Design review of an antibody Fv against a DNA polymerase beta-like region

The target was the beta-like region of a DNA polymerase from a hydrothermal vent metagenome, possibly a single domain of a larger protein.

Target sequence: MKHSYSSTSHNNLMDKEALNLGDLQSFFKKDSDIELVILFGSLAVGNYTAESDIDLAIKKIEPLSEKQKMRLIEQVALITGRAVDLVDLSTVGEPLLGQILKYGQRLQGSDSHFAELGLKHVYAQADFVPFIERTLRERRQQWLANSG

Starting Fv: VH: DVQLQESGPSLVKPSQTLSLTCSVTGDSVDSDFWSWIRKFPGNRLEYMGFVWLKGVTSYNPSLKSRISITRDTSKNQYYLDLNSVTTEDTATYYCANLLQGYWGQGTLVTVSA VL: DIVLTQSPATLSVTPGNSVSLSCRASQSIGKYLHWYQQKSHESPRLLIKYVSTLVSGIPSRFSGSGSGTDFTLSINSVETEDFGMYFCQQTYTLTFTFGGGTKLEIK

In silico complex, binder last:
């Protein structure tokens, strides 16, 4: 009954059982206001240790209050035995949203709710990249003008 | 240089399943939204649905009981299956990436007894 | 679903004159409105994205404007290659609907 907790990504199913993901999914199913639950970070890609945090991204119908966040953190910590990092998908920005969508494992939620965040992600990339390029160009021109 | 090419039968009998393939080069079907659209006689365009990251789909509600869009990332292709067709499904079918504005050339499918 | 209503259905114009094509959305869709041109036997061609952003390679006589529910495609000094169908399309919701189209034809 020995399996490696350290550094291997090849045993995701067995690692998920060791992390009590079944109990975690059962917990989330009880709350119909939760639209999405996504596991991300090292646990989602199978690159974790016994001391790694559990990274969860959650979307409810309304943005999470601080009280709701704390209560969710407490319950997840009780189920998994791990320190919890909780992200509210309603308020998360880039680049973290893109990483969660691409590399995360969806534990709960419809294709429609997931795709809505995908559309938000695509639109954020369309706005963010041109803004950054313009800003970098303007700073380079300012530097060249001052040096000249 | 993203290119999309539809392939499949040009004639389908009523009650059968219309099955089409879109072959994509220059981008991955595992990224962005990959759609099917059709144009009816009379020039009306109808959005049918998409497939996205991890096989996530969304369908036009008018088609949801009959439509399936799937993908094969190893072949870089995605597919349309439309069940139980009637003559009203006669149209030119396009595969497209609507957010980037890339379209295939379209393929006419006639549904006739 | 969001309905896009285009008017007029057909627009006759003499080359050299300017025209405006209307698209009205059944609810506010922000800036997520795009314009396509489709000529006979061709695939749709994206002209304008996000209301007013001209796609690379599209002539500057095309422009877009509007907000919320009311949108306009303008063609300044129509040329003979501009005749064909024009569609608006929204990407605000996951069902990426198209308008019914406006046929631009020679007067």
């Amino acid at each position: 009954m020995k399996h490696s907790y350290s550094s291997t990504s090849h045993n995701n199913l067995m690692d998920k059982e060791a992390l009590n993901l079944g109990d975690l999914q059962s917990f989330f199913k009880k709350d119909s206001d939760i639209e999405l639950v996504i596991l991300f970070g090292s646990l989602a890609v199978g690159n974790y240790t016994a001391e790694s945090d559990i990274d969860l991204a959650i979307k409810k119908i309304e943005p999470l209050s601080e009280k709701q966040k704390m209560r969710l953190i407490e319950q997840v910590a009780l189920i998994t035995g791990r320190a919890v990092d909780l992200v509210d998908l309603s308020t998360v920005g880039e680049p973290l949203l893109g990483q969660i969508l691409k590399y995360g494992q969806r534990l709960q939620g419809s294709d429609s709710h997931f795709a809505e965040l995908g559309l938000k992600h695509v639109y954020a990339q369309a706005d963010f990249v041109p803004f950054i390029e313009r800003t970098l160009r303007e700073r380079r021109q300012q530097w060249l003008a001052n040096s000249g | 240089d993203v290119q999309l090419q539809e392939s499949g039968p040009s004639l389908v009998k009523p009650s059968q399943t219309l099955s089409l393939t879109c072959s994509v080069t220059g981008d991955s079907v595992d990224s962005d939204f990959w759609s099917w659209i059709r144009k009816f006689p009379g020039n009306r365009l109808e959005y049918m649905g998409f497939v996205w990251l991890k096989g996530v789909t969304s369908y036009n509600p008018s088609l949801k009981s009959r439509i399936s869009i799937t993908r094969d990332t190893s072949k870089n292709q995605y597919y349309l299956d439309l069940n139980s067709v009637t003559t009203e499904d006669t149209a030119t079918y396009y595969c497209a990436n609507l957010l980037q504005g890339y379209w295939g050339q379209g393929t006419l499918v006639t549904v006739s007894a | 679903d969001i309905v896009l209503t285009q008017s007029p259905a057909t627009l006759s114009v003499t080359p050299g004159n300017s025209v405006s094509l209307s698209c009205r959305a059944s609810q506010s869709i922000g800036k997520y409105l795009h314009w396509y041109q489709q000529k006979s036997h061709e695939s749709p061609r994206l002209l304008i994205k996000y209301v007013s952003t001209l796609v690379s390679g599209i002539p500057s006589r095309f422009s877009g404007s509007g907000s919320g529910t009311d949108f306009t495609l303008s063609i300044n000094s129509v040329e003979t290659e501009d005749f064909g169908m024009y569609f608006c399309q929204q990407t605000y919701t996951l069902t990426f609907t198209f308008g019914g189209g406006t046929k631009l034809e020679i007067k």

The site was a mostly helical surface running from Asp111 to Asp127, together with nearby Leu101, Lys102 and Gly104. Binder residues are marked VH or VL, and unmarked residues belong to the target; numbering is sequential along each chain and follows no antibody scheme. Each variant was built on and compared with the best design so far, called the template. All structures and changes in binding were computed, and none was measured.

1. VH Lys54 in CDR-H2, which hydrogen-bonded to the backbone of Leu101, Lys102 and Gly104, was changed to His. Carrying this swap, the binder was predicted to be about unchanged in binding, and the template stayed. In a shifted pose, His kept the bonds to Leu101 and Lys102 and lay against Lys102 and Phe114. That packing may have offset the loss of the Gly104 bond and of the contact between VH Leu99 and Tyr123.

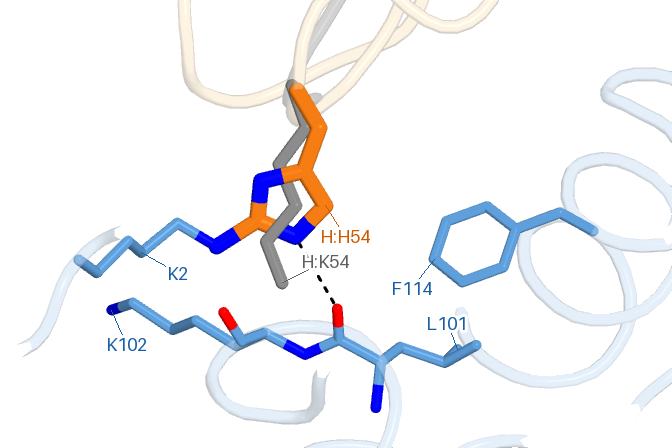
VH Lys54 to His, with the old binder laid onto the new pose, the old side chain in gray, the new in orange, and target Lys2, Leu101, Lys102 and Phe114 in blue. Dashes in these pictures mark polar contacts in a single prediction; the discussion ignores those that don't recur across predictions.

2. VL Tyr32 to Asp in CDR-L1 was combined with VL Tyr92 to Pro and VL Leu94 to Asn in CDR-L3. The first had packed against Tyr123, the second grazed Leu119 and Tyr123, and the third covered Ser112, Ala115 and Glu116. Predicted affinity fell far below the template's. Asp and Pro made no lasting contact, Asn only brushed Ser112, the pose moved, and VL Thr91 lost its hydrogen bonds to Tyr123. Lost nonpolar packing was a likely cause, although no swap was isolated.

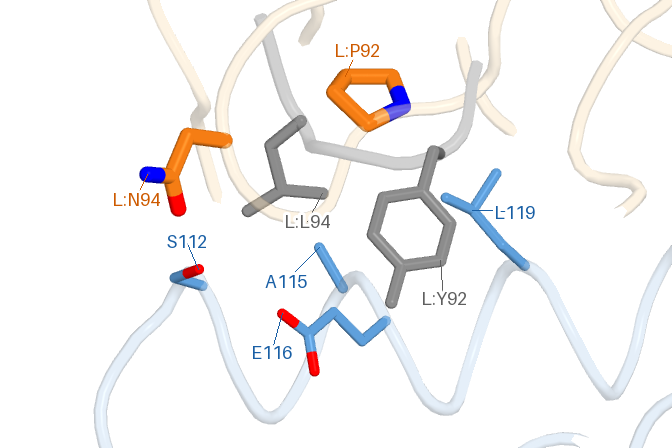
VL Leu94 to Asn and VL Tyr92 to Pro, with target Ser112, Ala115, Glu116 and Leu119.

3. VL Thr91 in CDR-L3, which hydrogen-bonded to Tyr123 through both backbone and side chain, became Glu. Set against the template, this variant was modelled as a much weaker binder. Glu rested against Tyr123 but kept only the backbone bond. The pose shifted, parting VH Leu99 and VL Tyr50 from Tyr123, and VH Thr57 from Asp111. A longer, charged side chain probably fitted poorly where a small hydroxyl had served.

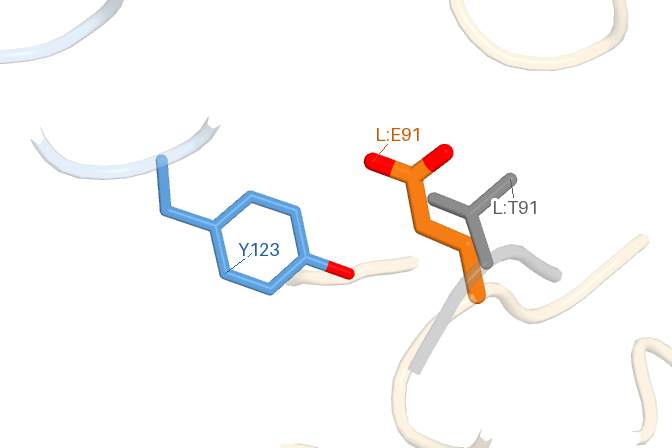
VL Thr91 to Glu, with target Tyr123.

4. This variant joined VH Lys54 to Ser, VH Val56 to Leu and VL Leu94 to Tyr. The old residues had, respectively, bonded to the backbone around Lys102, sat against Asp111 and Phe114, and covered Ser112, Ala115 and Glu116. With these swaps, the binder was severely impaired in predicted binding. No reliable pose emerged, so contacts could not explain the loss.

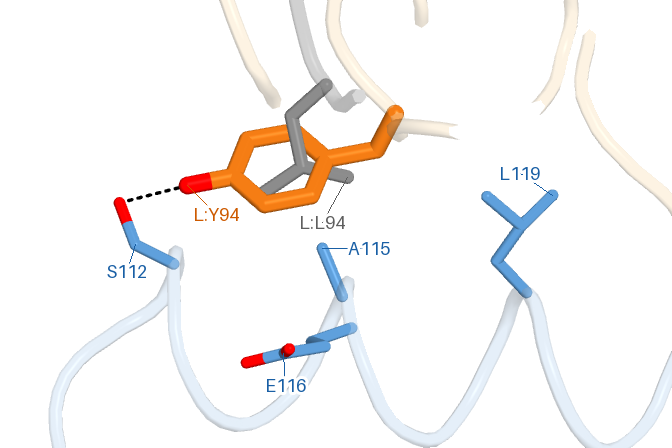
VL Leu94 to Tyr, with target Ser112, Ala115, Glu116 and Leu119.

5. VH Phe33 to Met in CDR-H1 came with VH Trp52 to Gln in CDR-H2 and VL Tyr92 to Phe. The original Phe had covered Gly118, Leu119 and Val122, the Trp had covered Phe114, Ala115 and Gly118, and the Tyr had skimmed Leu119 and Tyr123. Computed affinity decreased sharply relative to the template. Met retained only Leu119, Gln met Ala115 and bonded to its backbone, and the new Phe grazed Tyr123. VH Thr57 also lost its bond to Asp111. Ala and Gly leave a shallow patch on a helix, which flexible chains probably filled less well than broad rings.

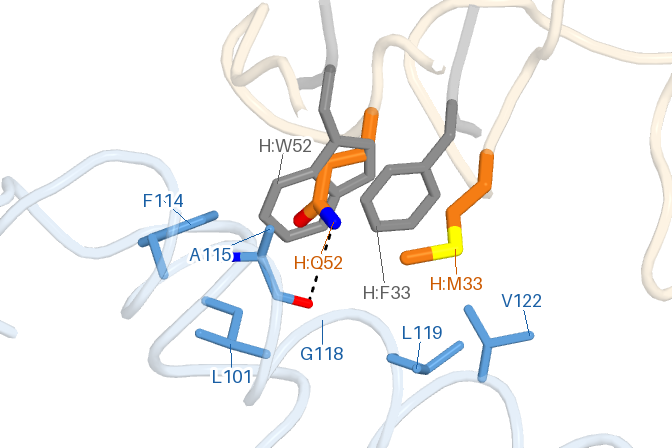
VH Trp52 to Gln and VH Phe33 to Met, with target Leu101, Phe114, Ala115, Gly118, Leu119 and Val122.

6. VH Phe33, the ring over Gly118, Leu119 and Val122, was changed alone to Val. The variant was predicted to be a far weaker binder than the template. Val had no stable hold on the target, VH Trp52 left Ala115, and VH Leu99 left Tyr123. Hydrophobicity alone was apparently insufficient without the ring's reach.

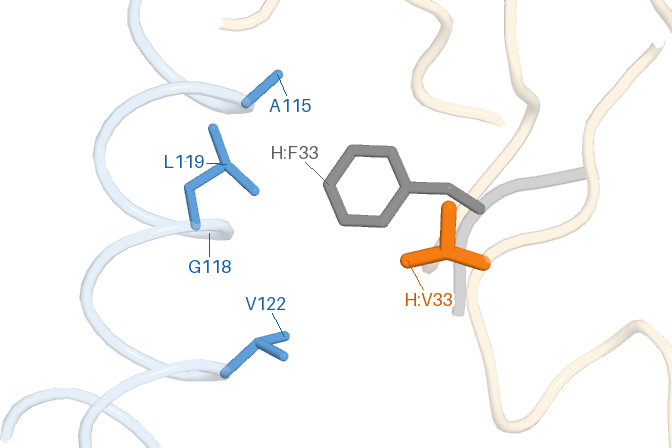
VH Phe33 to Val, with target Ala115, Gly118, Leu119 and Val122.

7. VH Lys54 to His returned, now with VH Ser58 to Val in CDR-H2 and VL Thr93 to Asn in CDR-L3. Lys had bonded to the backbone around Lys102, while neither Ser nor Thr had touched the target consistently. Carrying all three, the binder was improved in predicted binding and became the template. His again bonded to the Leu101 and Lys102 backbone and packed against Lys102 and Phe114. Val lightly touched Asp111, Ser112 and Ala115, and Asn just reached Leu119. Since His alone had been neutral, the gain probably involved one or both of the other swaps, perhaps acting with it.

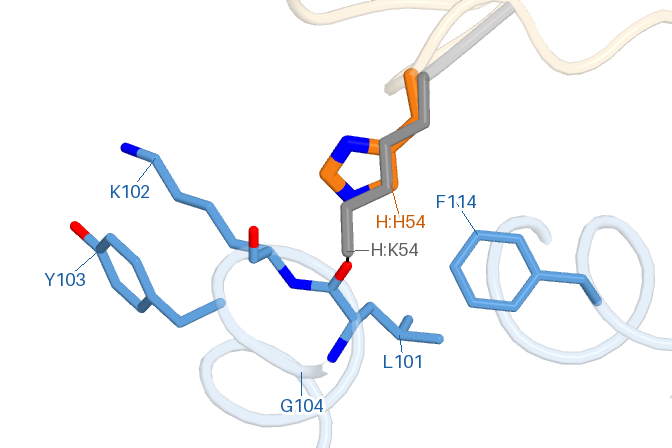
VH Lys54 to His, with target Leu101, Lys102, Tyr103, Gly104 and Phe114.

8. VL Tyr92, in marginal contact with Leu119 and Tyr123, became Leu. Modelled affinity roughly matched that of the template, which was retained. Leu grazed only Leu119, suggesting that the ring had contributed little.

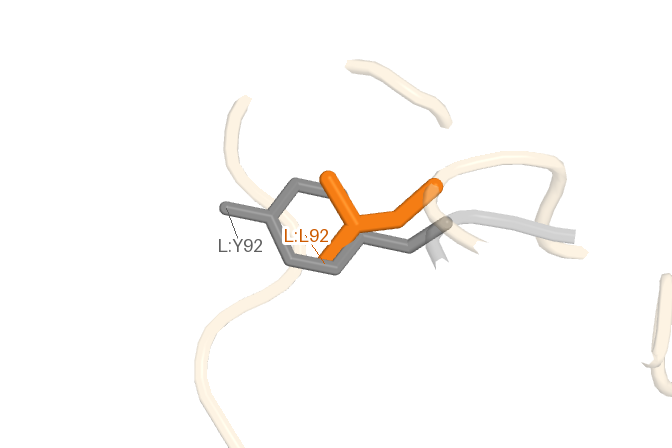
VL Tyr92 to Leu, with no target residue near enough to be drawn.

9. VH Trp52 to Arg and VH Leu53 to Phe were made together with VL Tyr50 to Val in CDR-L2. Trp had covered Phe114, Ala115 and Gly118, Leu had met Lys102, and Tyr had met Tyr123. Against the template, this variant was computed to be a much weaker binder. Phe reached both Leu101 and Lys102, but Arg only skimmed the patch Trp had covered, and Val lost contact. VH Leu99 also left Tyr123, VH His54 stopped packing against Lys102, and the salt bridge from VL Lys31 to Asp127 broke. Losing aromatic packing in both chains plausibly outweighed anything Phe added.

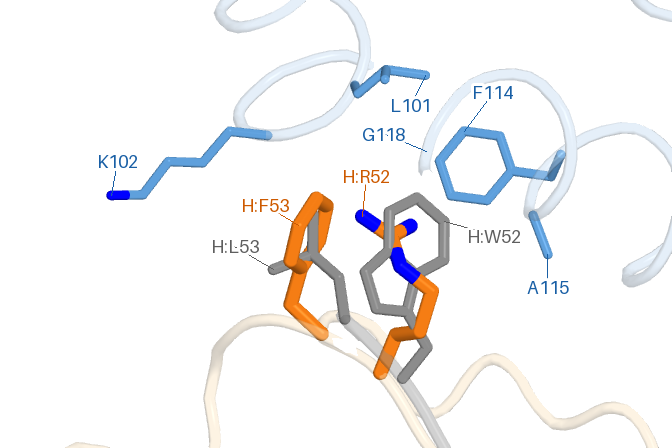
VH Trp52 to Arg and VH Leu53 to Phe, with target Leu101, Lys102, Phe114, Ala115 and Gly118.

10. VH Leu99 in CDR-H3, which nestled against Leu119, Val122 and Tyr123, became Pro. With this swap, the binder was impaired in predicted binding relative to the template. Pro made no persistent contact, although VL Tyr50 picked up Ala126. Proline's compact ring probably could not extend to this hydrophobic cluster.

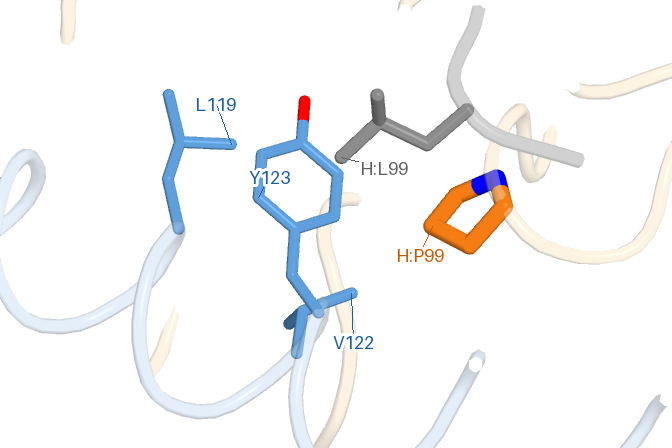
VH Leu99 to Pro, with target Leu119, Val122 and Tyr123.

11. VH Trp52, lying over Phe114, Ala115 and Gly118, became Tyr. Predicted affinity increased, and this variant became the template. Tyr covered the same residues, while VH Val58 now packed against Ser112. Unlike Gln or Arg, Tyr preserved an aromatic face, and its smaller size may have let the loop settle closer.

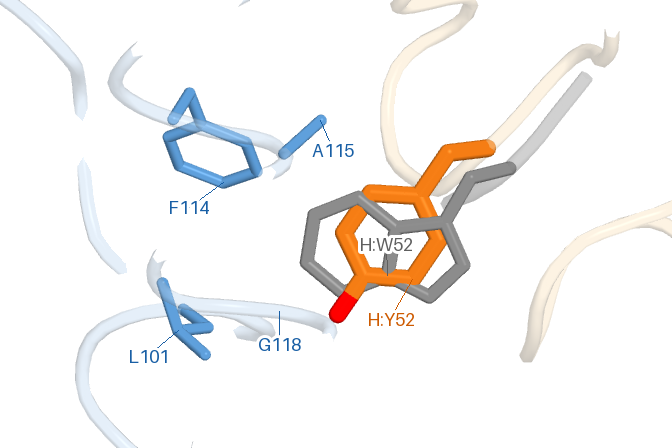
VH Trp52 to Tyr, with target Leu101, Phe114, Ala115 and Gly118.

12. VL Phe96 in CDR-L3, which rested on Leu119, became Met. The variant was modelled as a roughly equivalent binder to the template and was not adopted. Met touched Leu119 only lightly, and VL Leu94 lost the contact it had by then acquired with that residue. The contacts did not explain why this looser packing was tolerated.

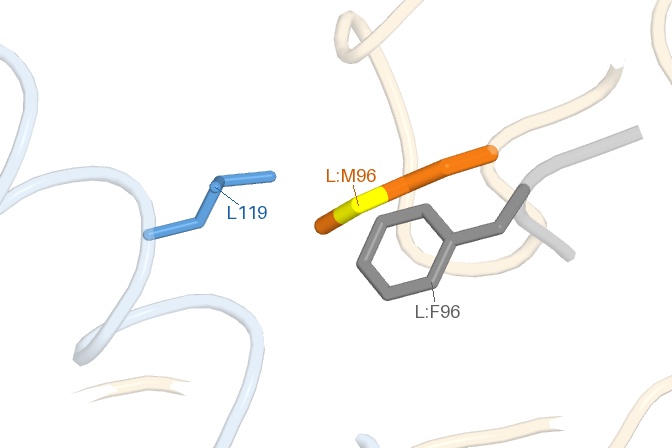
VL Phe96 to Met, with target Leu119.

13. VH Val56 to Asn, VL Tyr32 to Trp and VL Leu94 to His were combined. Val had contacted Asp111 and Phe114, Tyr had contacted Tyr123, and Leu had spanned Ser112, Ala115, Glu116 and Leu119. Carrying these swaps, the binder was expected to be greatly impaired in binding. The pose was too uncertain to assign contacts or blame. Variant 4 had also replaced VH Val56 and VL Leu94, which cast suspicion on those positions without separating them.

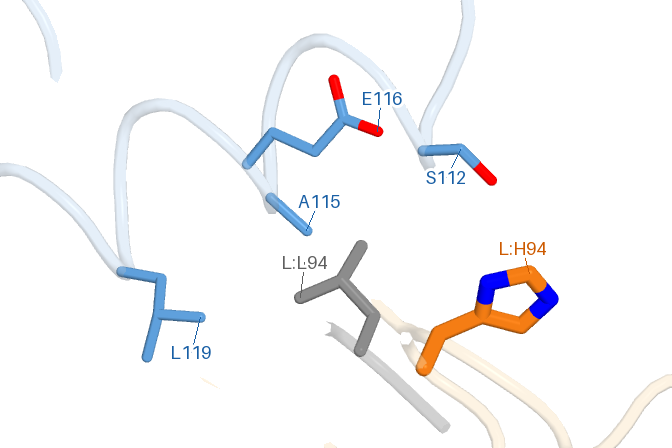
VL Leu94 to His, with the variant laid onto the earlier design's pose beside target Ser112, Ala115, Glu116 and Leu119.

14. VL Phe96, packed against Leu119, was changed to Tyr. Computed affinity decreased relative to the template. Tyr only grazed Leu119, VH Tyr52 lost Ala115, and VL Tyr50 gained Ala126. Met had loosened the Leu119 contact without evident cost, so the added hydroxyl, through its bulk or polarity, was the likelier problem.

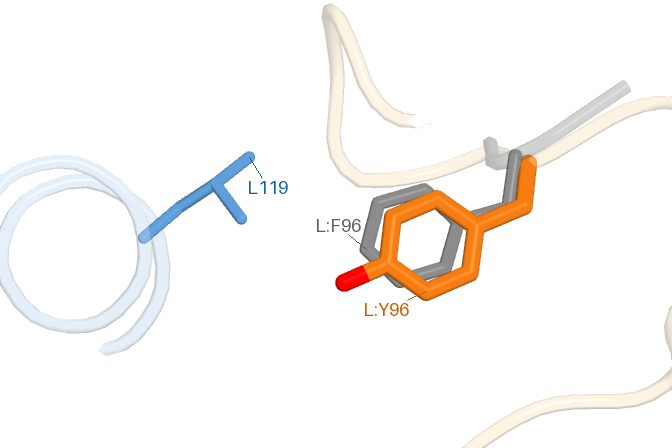
VL Phe96 to Tyr, with target Leu119.

15. VL Lys31 in CDR-L1, the salt-bridge partner of Asp127, became Tyr. This variant was predicted to bind about as well as the template, which stayed. Tyr found no stable partner, implying that the bridge had added little, as is common for ion pairs exposed to water.

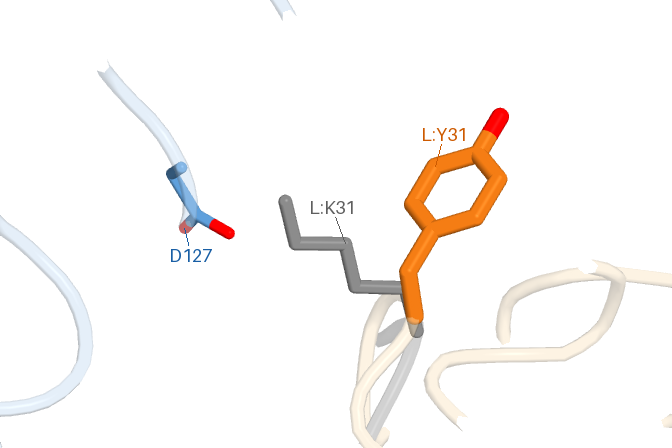
VL Lys31 to Tyr, with target Asp127.

16. CDR-L3 received VL Thr91 to Ser, VL Tyr92 to Ser and VL Leu94 to Val. Thr had bonded to Tyr123, Tyr had brushed Leu119, and Leu had spanned Ser112, Ala115, Glu116 and Leu119. With these swaps, the binder was essentially unchanged in predicted binding, and none was kept. VL Ser91 preserved the hydrogen bonds to Tyr123, and VL Ser92 grazed Glu116 and Leu119. Val gave up Ser112 but kept the other packing and bonded through its backbone to Glu116. Conserving the hydroxyl and the aliphatic side chain probably sufficed.

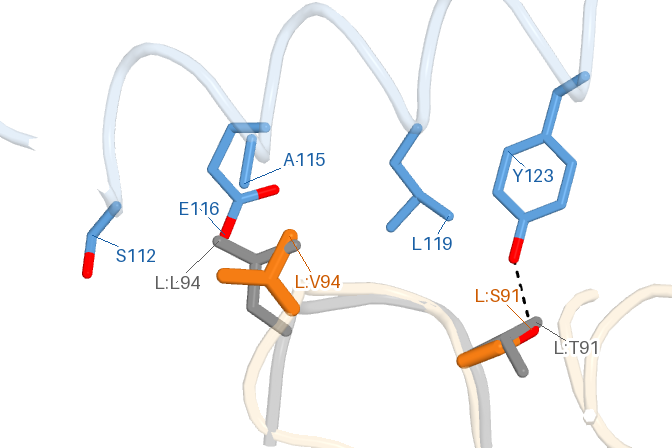
VL Leu94 to Val and VL Thr91 to Ser, with the old binder laid onto the new pose beside target Ser112, Ala115, Glu116, Leu119 and Tyr123.

The best design was variant 11, carrying VH Trp52 to Tyr, VH Lys54 to His, VH Ser58 to Val and VL Thr93 to Asn. Its predicted binding was far better than the starting design's, and its interface was modelled with confidence.

Final Fv: VH: DVQLQESGPSLVKPSQTLSLTCSVTGDSVDSDFWSWIRKFPGNRLEYMGFVYLHGVTVYNPSLKSRISITRDTSKNQYYLDLNSVTTEDTATYYCANLLQGYWGQGTLVTVSA VL: DIVLTQSPATLSVTPGNSVSLSCRASQSIGKYLHWYQQKSHESPRLLIKYVSTLVSGIPSRFSGSGSGTDFTLSINSVETEDFGMYFCQQTYNLTFTFGGGTKLEIK

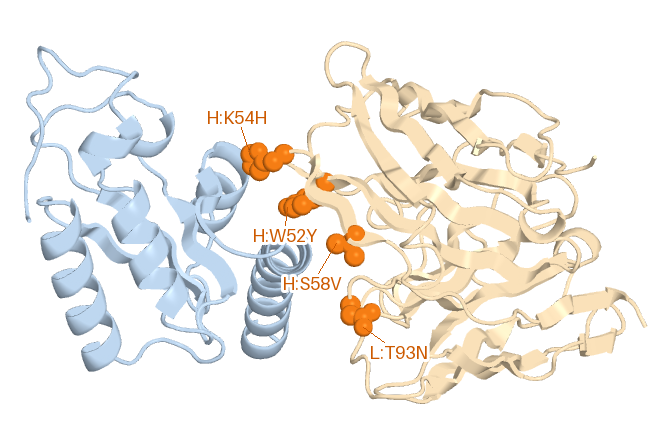
The whole final complex, with the target in pale blue, the binder in pale orange and the side chains that differ from the start as orange spheres.

The predictions favored aromatic cover around Ala115 and Gly118, with Phe at VH 33 and Tyr ahead of Trp at VH 52, and Leu at VH 99 to reach Leu119, Val122 and Tyr123. They also favored a small hydroxyl residue at VL 91 to bond with Tyr123. His at VH 54, Val at VH 58 and Asn at VL 93 were favored as a set. Support for the tyrosines at VL 32 and VL 50 beside Tyr123, Val at VH 56, and Leu or Val at VL 94 came only from combined swaps. VL 31 and VL 92 tolerated change, and VL 96 accepted nonpolar Phe or Met. The predictions argued against shortening the central hydrophobic side chains, replacing the VH rings with flexible chains, and placing Glu at VL 91 or Tyr at VL 96.